# Mutating a minibinder against an ArsR family regulator

The target is an ArsR family transcriptional regulator from Actinomycetaceae.

Target sequence: MLTIDSRLDVMNRLGRAMADPTRSKILMTLLDGPSYPAVLSRELNLTRSNVSNHLTCLRDCGIVIGEPEGRQTRYEIADPHLAAALVALVDVTLAVDEHAPCVDSACTVPGSCGTGVEA

Starting binder: SSREKMRRLGENLERFFEENPEASLREAFRFFRRQAREIRLSRAEATEGVNLFLGFALAHAVAQERRRDQ

In silico complex, binder last:
């Protein structure tokens, strides 16, 4: 049985994996389908080593899997439920940001302003 | 201390999702904002708190998707 500290560490690492701006771009691309480090490097204008490091991080956190395919590795989101959950998380965040200006003086979290979201 | 605040936030988030398996992600985010205010997180602590929230929110959303498949 995991301790509360261990469970919080897992959740924190998962959140950090998704929060990095470059890693987020890679993750968004993979939501559209499997891809390869060379393709990601070219499409996102990143070095191959930079892409590989980010993919390793995502794989170590269980978000993506890599499958050897000849001389390259094919990466994809690890599970279809995870992919659907990621889409849902992105959609909720976009809906909140798009509909509400930040007018709440008590807003202490980036991107959390505006509770007057059109339902 | 910052460590104590993060532990308190994490325990409250964990309990919220356990007690509210049908909560929307919007409801969960509002709960997180309330907790950040009540615990008086600094800007740096709020950034770390967002990471905790995202982890719990993703796990919650995965569980919801799996139940929809049943």
């Amino acid at each position: 049985m995991l301790t509360i500290d261990s469970r919080l560490d897992v959740m924190n690492r998962l959140g950090r994996a998704m929060a990095d701006p470059t890693r987020s771009k890679i993750l968004m691309t993979l939501l559209d389908g499997p891809s390869y480090p060379a393709v990601l490097s070219r499409e996102l204008n990143l070095t191959r080593s930079n892409v590989s490091n980010h993919l390793t991080c995502l794989r170590d956190c269980g978000i993506v899997i890599g499958e050897p395919e000849g001389r390259q590795t094919r990466y994809e989101i690890a599970d279809p439920h995870l992919a659907a959950a990621l889409v849902a998380l992105v959609d909720v965040t976009l809906a909140v940001d798009e509909h509400a200006p930040c007018v709440d003086s008590a807003c202490t979290v980036p991107g959390s302003c505006g509770t007057g979201v059109e339902a | 201390s910052s460590r104590e605040k993060m532990r308190r936030l994490g325990e409250n988030l964990e309990r919220f999702f356990e007690e509210n398996p049908e909560a929307s992600l919007r409801e969960a985010f509002r709960f997180f904002r309330r907790q950040a205010r009540e615990i008086r997180l600094s800007r740096a602590e709020a950034t770390e708190g967002v990471n905790l929230f995202l982890g719990f929110a993703l796990a919650h959303a995965v569980a919801q998707e799996r139940r929809r498949d049943q």

All structures and binding effects here come from computation rather than measurement.

## Mutant 1

Q: What do Glu14Gly, Ala57Met and Asp69Ala do to the starting binder, our first incumbent?

A: They are predicted to weaken binding greatly, leaving no reliable pose. Binder Glu14 loses the charge that pairs with target Arg7, and Asp69 the group that hydrogen-bonds to target His81. Methionine also adds bulk near target Leu89. Any of these could contribute.

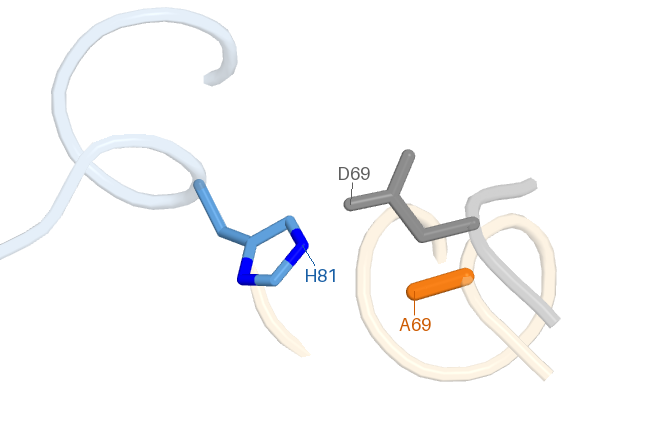
Asp69Ala near target His81, overlaid on the earlier pose, with the old side chain gray, the new orange and target residues blue. In every panel, a dashed line is a polar contact in that particular model; the text follows the consensus of the predictions, so the two can differ.

## Mutant 2

Q: How do Arg26Ile, Phe29Tyr and Asn51Phe fare?

A: The mutant ranks far worse and cannot be placed confidently. The two helix 2 positions have little target contact, but Asn51, on binder helix 3, rests against target Gly15 and Arg16, where a large ring may fit poorly.

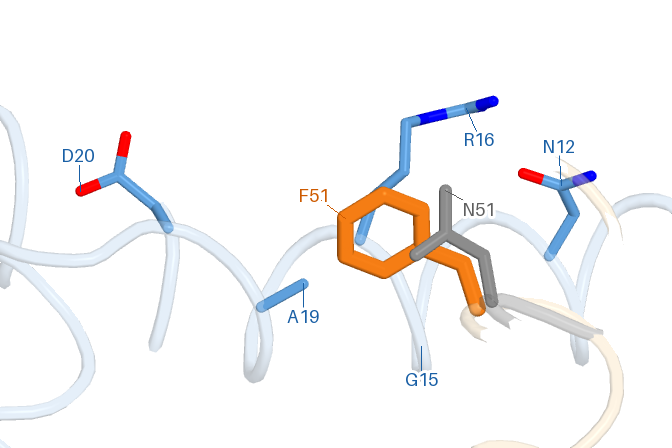
Asn51Phe overlaid on the earlier pose near target Gly15 and Arg16.

## Mutant 3

Q: What about Leu52Met, Phe56Gly and Arg66Phe?

A: The calculation strongly disfavors them, and the pose is uncertain. In the incumbent, Leu52 and Phe56 cover target Leu8 and Met11, while Arg66 touches target His81. Glycine removes a hydrophobic ring and tends to destabilize helices, making it a plausible culprit.

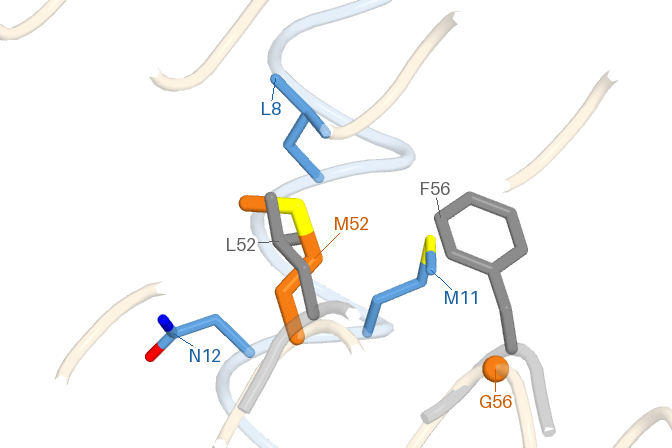
Leu52Met and Phe56Gly with target Leu8, Met11 and Asn12.

## Mutant 4

Q: What follows from Ser42Asn and Asn51Glu?

A: Predicted binding is essentially unchanged, so the incumbent stays. Glu51 keeps asparagine's contacts and adds a salt bridge to target Arg16. The pose shifts, bringing binder Leu58 against target Leu89, while loop position 42 makes no lasting contact. New contacts do not guarantee a gain.

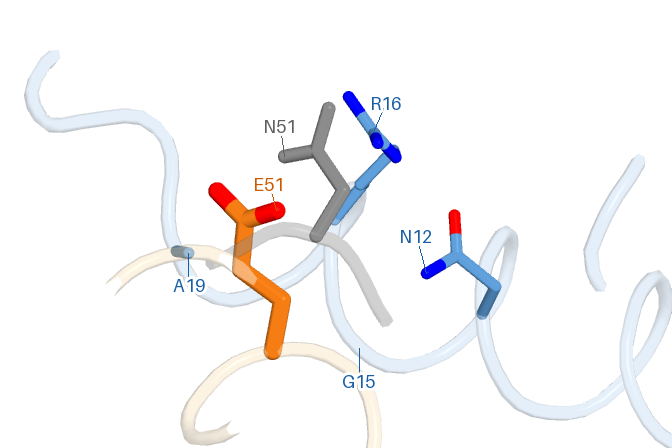
Asn51Glu with target Gly15 and Arg16.

## Mutant 5

Q: And if Asn51Glu comes with Glu11Ile and Leu41Phe?

A: This mutant is predicted to bind more tightly and becomes the incumbent. Ile11 meets target Ile4, as glutamate did, but is a better hydrophobic match. Glu51 lies against target Arg16 and Ala19, Phe41 stays off the interface, and binder Leu52 loses target Leu8. Since the previous Glu51 mutant was neutral, the other mutations may matter here.

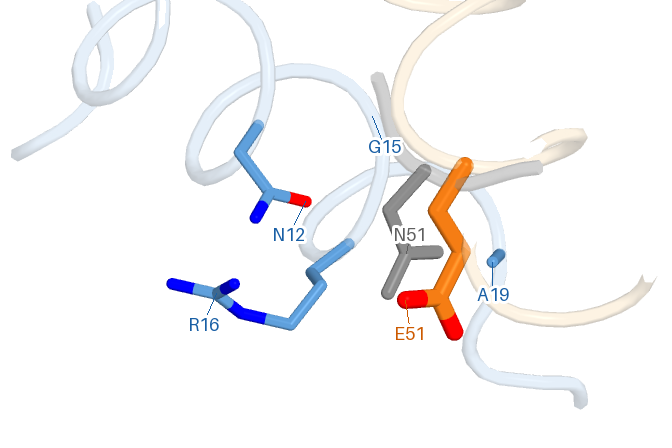
Asn51Glu with target Arg16 and Ala19.

## Mutant 6

Q: How does the new incumbent respond to Arg33Tyr and Val62Thr?

A: They are predicted to impair binding severely, with no dependable pose. Arg33 has no steady target contact, whereas Val62 sits against target Leu82 and Ala85. Threonine has valine's shape but brings a hydroxyl, probably unwelcome on this nonpolar patch.

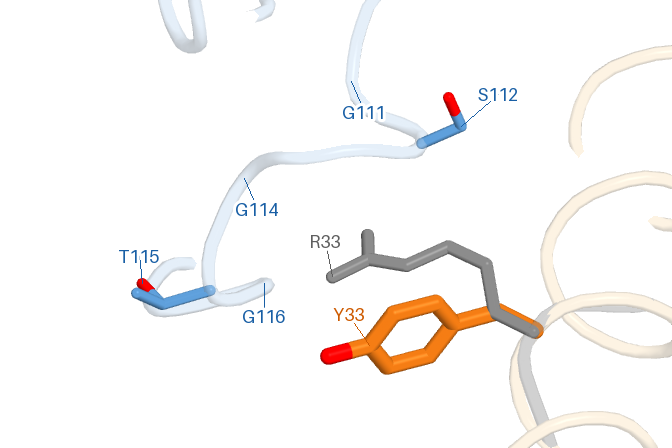
Arg33Tyr overlaid on the earlier pose near target Ser112 and Thr115.

## Mutant 7

Q: Where do Arg7Leu, Arg26Val and Leu52Tyr lead?

A: The mutant ranks worse. Leu7 trades a salt bridge with target Asp5 for packing on target Ile4 and Leu8. Tyr52 exchanges target Met11 for Leu8, and Val26 only grazes target Val92. Binder Arg3 gains salt bridges to target Asp5 and Asp9, apparently without making up the loss.

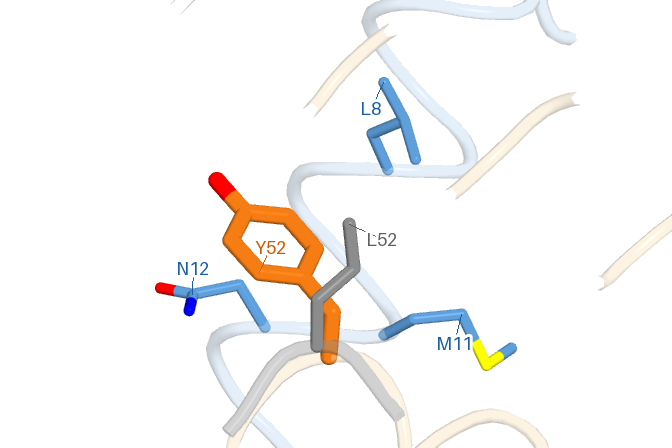
Leu52Tyr with target Leu8, Met11 and Asn12.

## Mutant 8

Q: What happens with Leu52Pro and Leu58Pro?

A: Predicted binding weakens drastically, and no convincing complex emerges. Proline lacks a backbone NH, so two probably disrupt binder helix 3. The mutant also gives up Leu58, which fills a hydrophobic patch of target Leu14, Met18, Leu82, Ala85, Leu86 and Leu89.

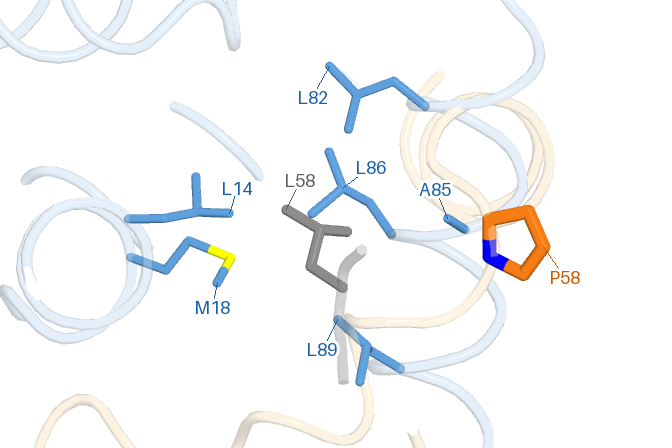
Leu58Pro overlaid on the earlier pose among target Leu14, Met18, Leu82 and Leu86.

## Mutant 9

Q: What is the effect of Leu25Ala, Leu52Val and Val62Ala?

A: They are heavily disfavored, and the binder's placement is unclear. All three shrink contacting side chains: Leu25 against target Ala88, Leu89 and Val92, Leu52 against target Met11 and Asn12, and Val62 against target Leu82 and Ala85. The combined loss of packing is a likely cause.

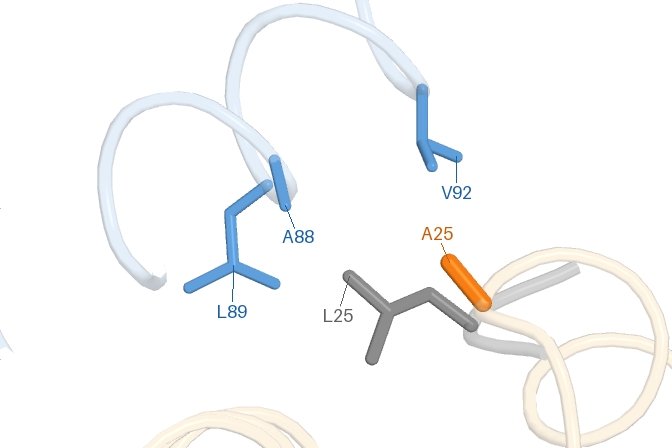
Leu25Ala overlaid on the earlier pose near target Ala88, Leu89 and Val92.

## Mutant 10

Q: How do Arg33Val, Glu51Lys and Leu52Ile compare with the incumbent?

A: They rank far worse, without a trustworthy pose. Lysine puts a positive charge beside target Arg16, which may repel it. Ile52 reshapes a side chain touching target Met11 and Asn12, and any effect at position 33 may be indirect.

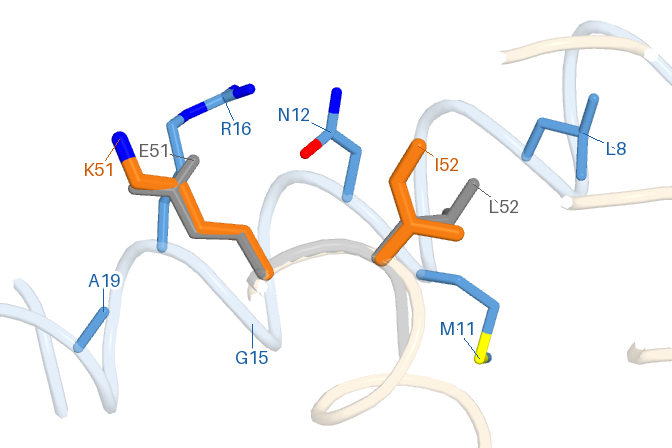
Glu51Lys and Leu52Ile overlaid on the earlier pose near target Met11, Asn12 and Arg16.

## Mutant 11

Q: What comes of Glu14Lys, Arg33Glu and Glu51Asn?

A: This mutant is predicted to bind far more weakly, with its pose unresolved. Asn51 was tolerated in the starting binder, so suspicion falls on the charge reversals, especially Lys14, which replaces the partner of target Arg7 with a like charge.

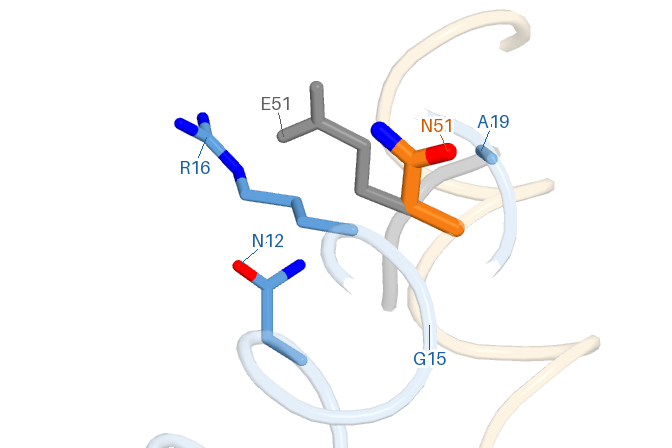
Glu51Asn with target Arg16 and Ala19.

## Mutant 12

Q: What do Leu52Val, Phe56Tyr and Ala59Leu do together?

A: They are predicted to strengthen binding, and all three carry forward. Leu59 reaches target Leu14 as well as Met11, plausibly filling space that alanine left. Val52 swaps target Met11 for Leu8, while Tyr56 keeps Met11 and releases Leu8.

The pose shifts, and binder Arg3 gains salt bridges to target Asp5 and Asp9, plus a hydrogen bond to the Asp5 backbone. Binder Glu65 loses target Ala85, and binder Arg66 its salt bridge to target Asp79. Val52 also appeared in mutant 9, so its companions evidently matter.

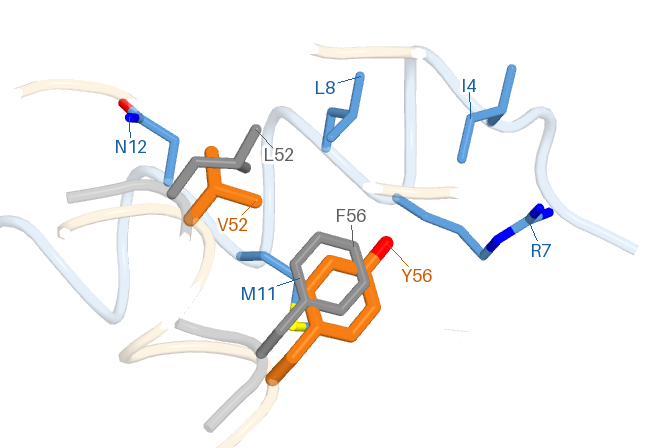
Leu52Val and Phe56Tyr with target Leu8, Met11 and Asn12.

## Mutant 13

Q: How about Arg7Trp, Glu51Asp and Glu65Met?

A: The calculation disfavors them. Trp7 keeps the packing on target Ile4 and Leu8, but replaces the salt bridge to Asp5 with a hydrogen bond. The shorter Asp51 loses glutamate's hydrogen bond to target Asn12. These losses may outweigh Met65's added contact with target Ala85.

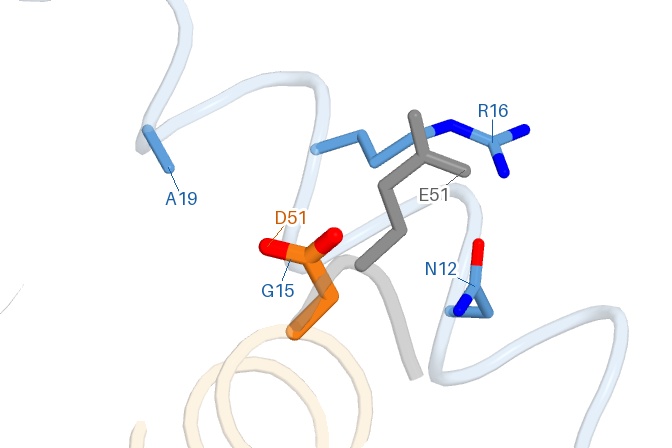
Glu51Asp with target Asn12, Gly15 and Arg16.

## Mutant 14

Q: What changes with Tyr56Gln and Ala61Val?

A: Binding is predicted to be much weaker, and the docking is unreliable. Glutamine removes the ring covering target Met11, while branched valine may crowd target Ala85, against which alanine fits.

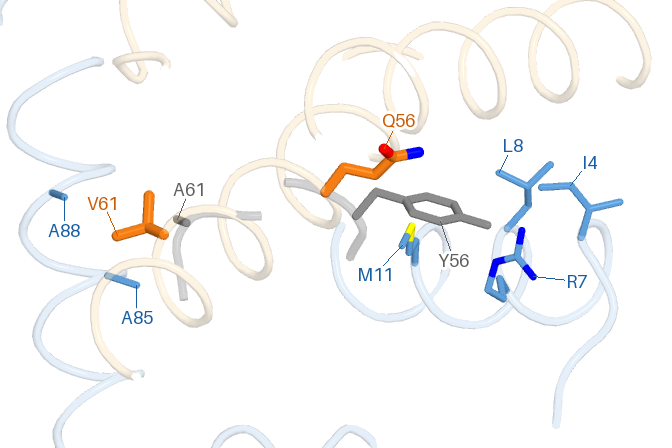
Tyr56Gln and Ala61Val with target Met11 and Ala85.

## Mutant 15

Q: Where do Glu51Arg, Ala61Tyr and Glu65Asp rank?

A: They rank far below the incumbent, with no credible pose. Arg51 may repel target Arg16, and Tyr61 may be too large beside target Ala85. Asp65 shortens a side chain touching target His81 and Ala84, and suits helices less well.

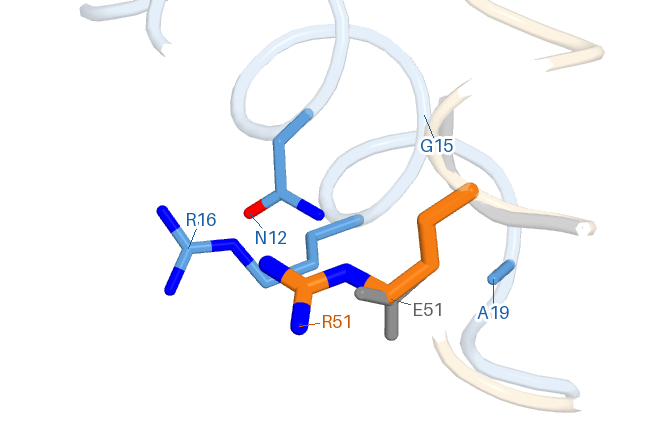
Glu51Arg overlaid on the earlier pose near target Asn12 and Arg16.

## Mutant 16

Q: What results from Val50Phe and Glu65Ala?

A: The pair is predicted to improve binding and joins the incumbent. Position 50 has no steady target contact before or after, and Ala65 keeps target His81 but loses Ala84. The contacts do not explain the gain, though alanine may help stabilize helix 3.

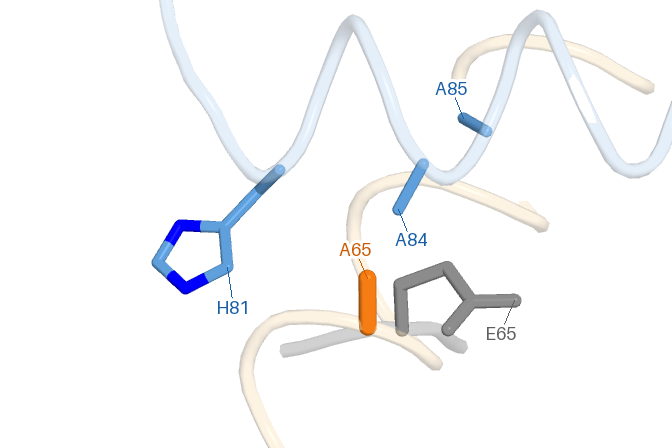
Glu65Ala with target His81, Ala84 and Ala85.

## Mutant 17

Q: How do Arg7Tyr, Gly55Asn and Tyr56Ala perform?

A: They are strongly disfavored, leaving the pose in doubt. Tyr7 cannot form a salt bridge with target Asp5, and Ala56 removes the ring against target Met11. Gly55 skims target Met11, Leu14, Gly15 and Met18, so asparagine may lack room.

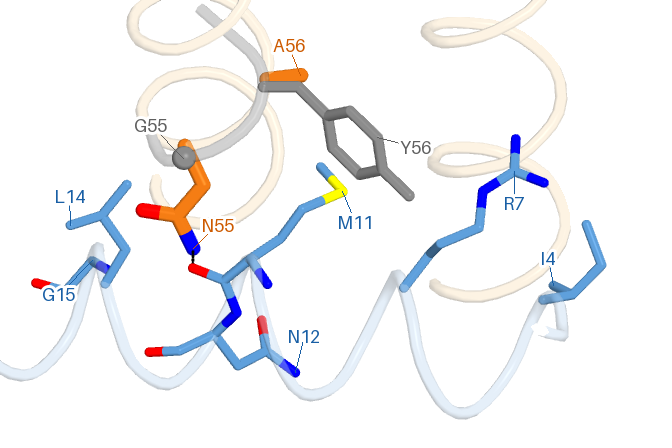
Gly55Asn and Tyr56Ala with target Met11, Leu14 and Gly15.

## Mutant 18

Q: What do Arg3Tyr, Phe50Met and Tyr56Val bring?

A: They are predicted to impair binding sharply, and no firm pose is found. Tyr3 removes the charge pairing with target Asp5 and Asp9, and Val56 offers target Met11 less surface. Either could be responsible, and an indirect effect at position 50 remains possible.

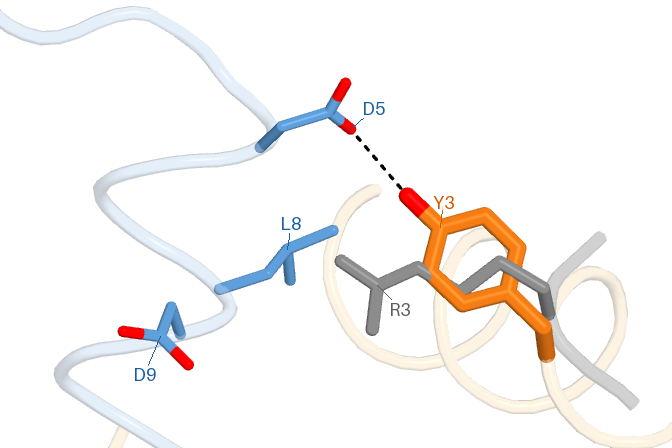
Arg3Tyr overlaid on the earlier pose near target Asp5, Leu8 and Asp9.

## What the target wants

Mutant 16 is the best overall, ranking far better than the start, with a confidently predicted interface. It carries Glu11Ile, Leu41Phe, Val50Phe, Asn51Glu, Leu52Val, Phe56Tyr, Ala59Leu and Glu65Ala.

Final binder: SSREKMRRLGINLERFFEENPEASLREAFRFFRRQAREIRFSRAEATEGFEVFLGYALLHAVAQARRRDQ

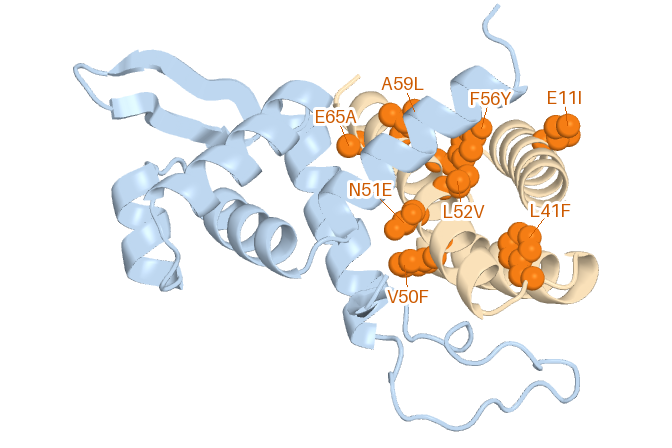
The final complex, with the target pale blue, the binder pale orange and the mutated side chains as orange spheres.

Because mutations came in groups, individual preferences are inferences. The predictions favor a hydrophobic center on binder helix 3: Leu58, Leu59 and Val62 against the target surface formed by Met11, Leu14, Met18, Leu82, Ala85 and Leu86. They also favor an aromatic residue at 56 over target Met11, Val52 beside target Leu8, and small residues at 55, 61 and 65. Binder Ile11 extends the packing to target Ile4, and binder Leu25 to target Ala88, Leu89 and Val92.

Around that center, the favored design pairs binder Arg3 and Arg7 with target Asp5 (Arg3 also with Asp9), binder Glu14 with target Arg7, and binder Glu51 with target Asn12 and Arg16. Binder Arg66 and Asp69 meet target Asp79 and His81, respectively.

The predictions argue against positive charge at binder positions 14 or 51, losing the arginines at 3 or 7, bulk at 55 or 61, shrinking or adding polarity at 25 or 62, removing the ring at 56, and proline in helix 3.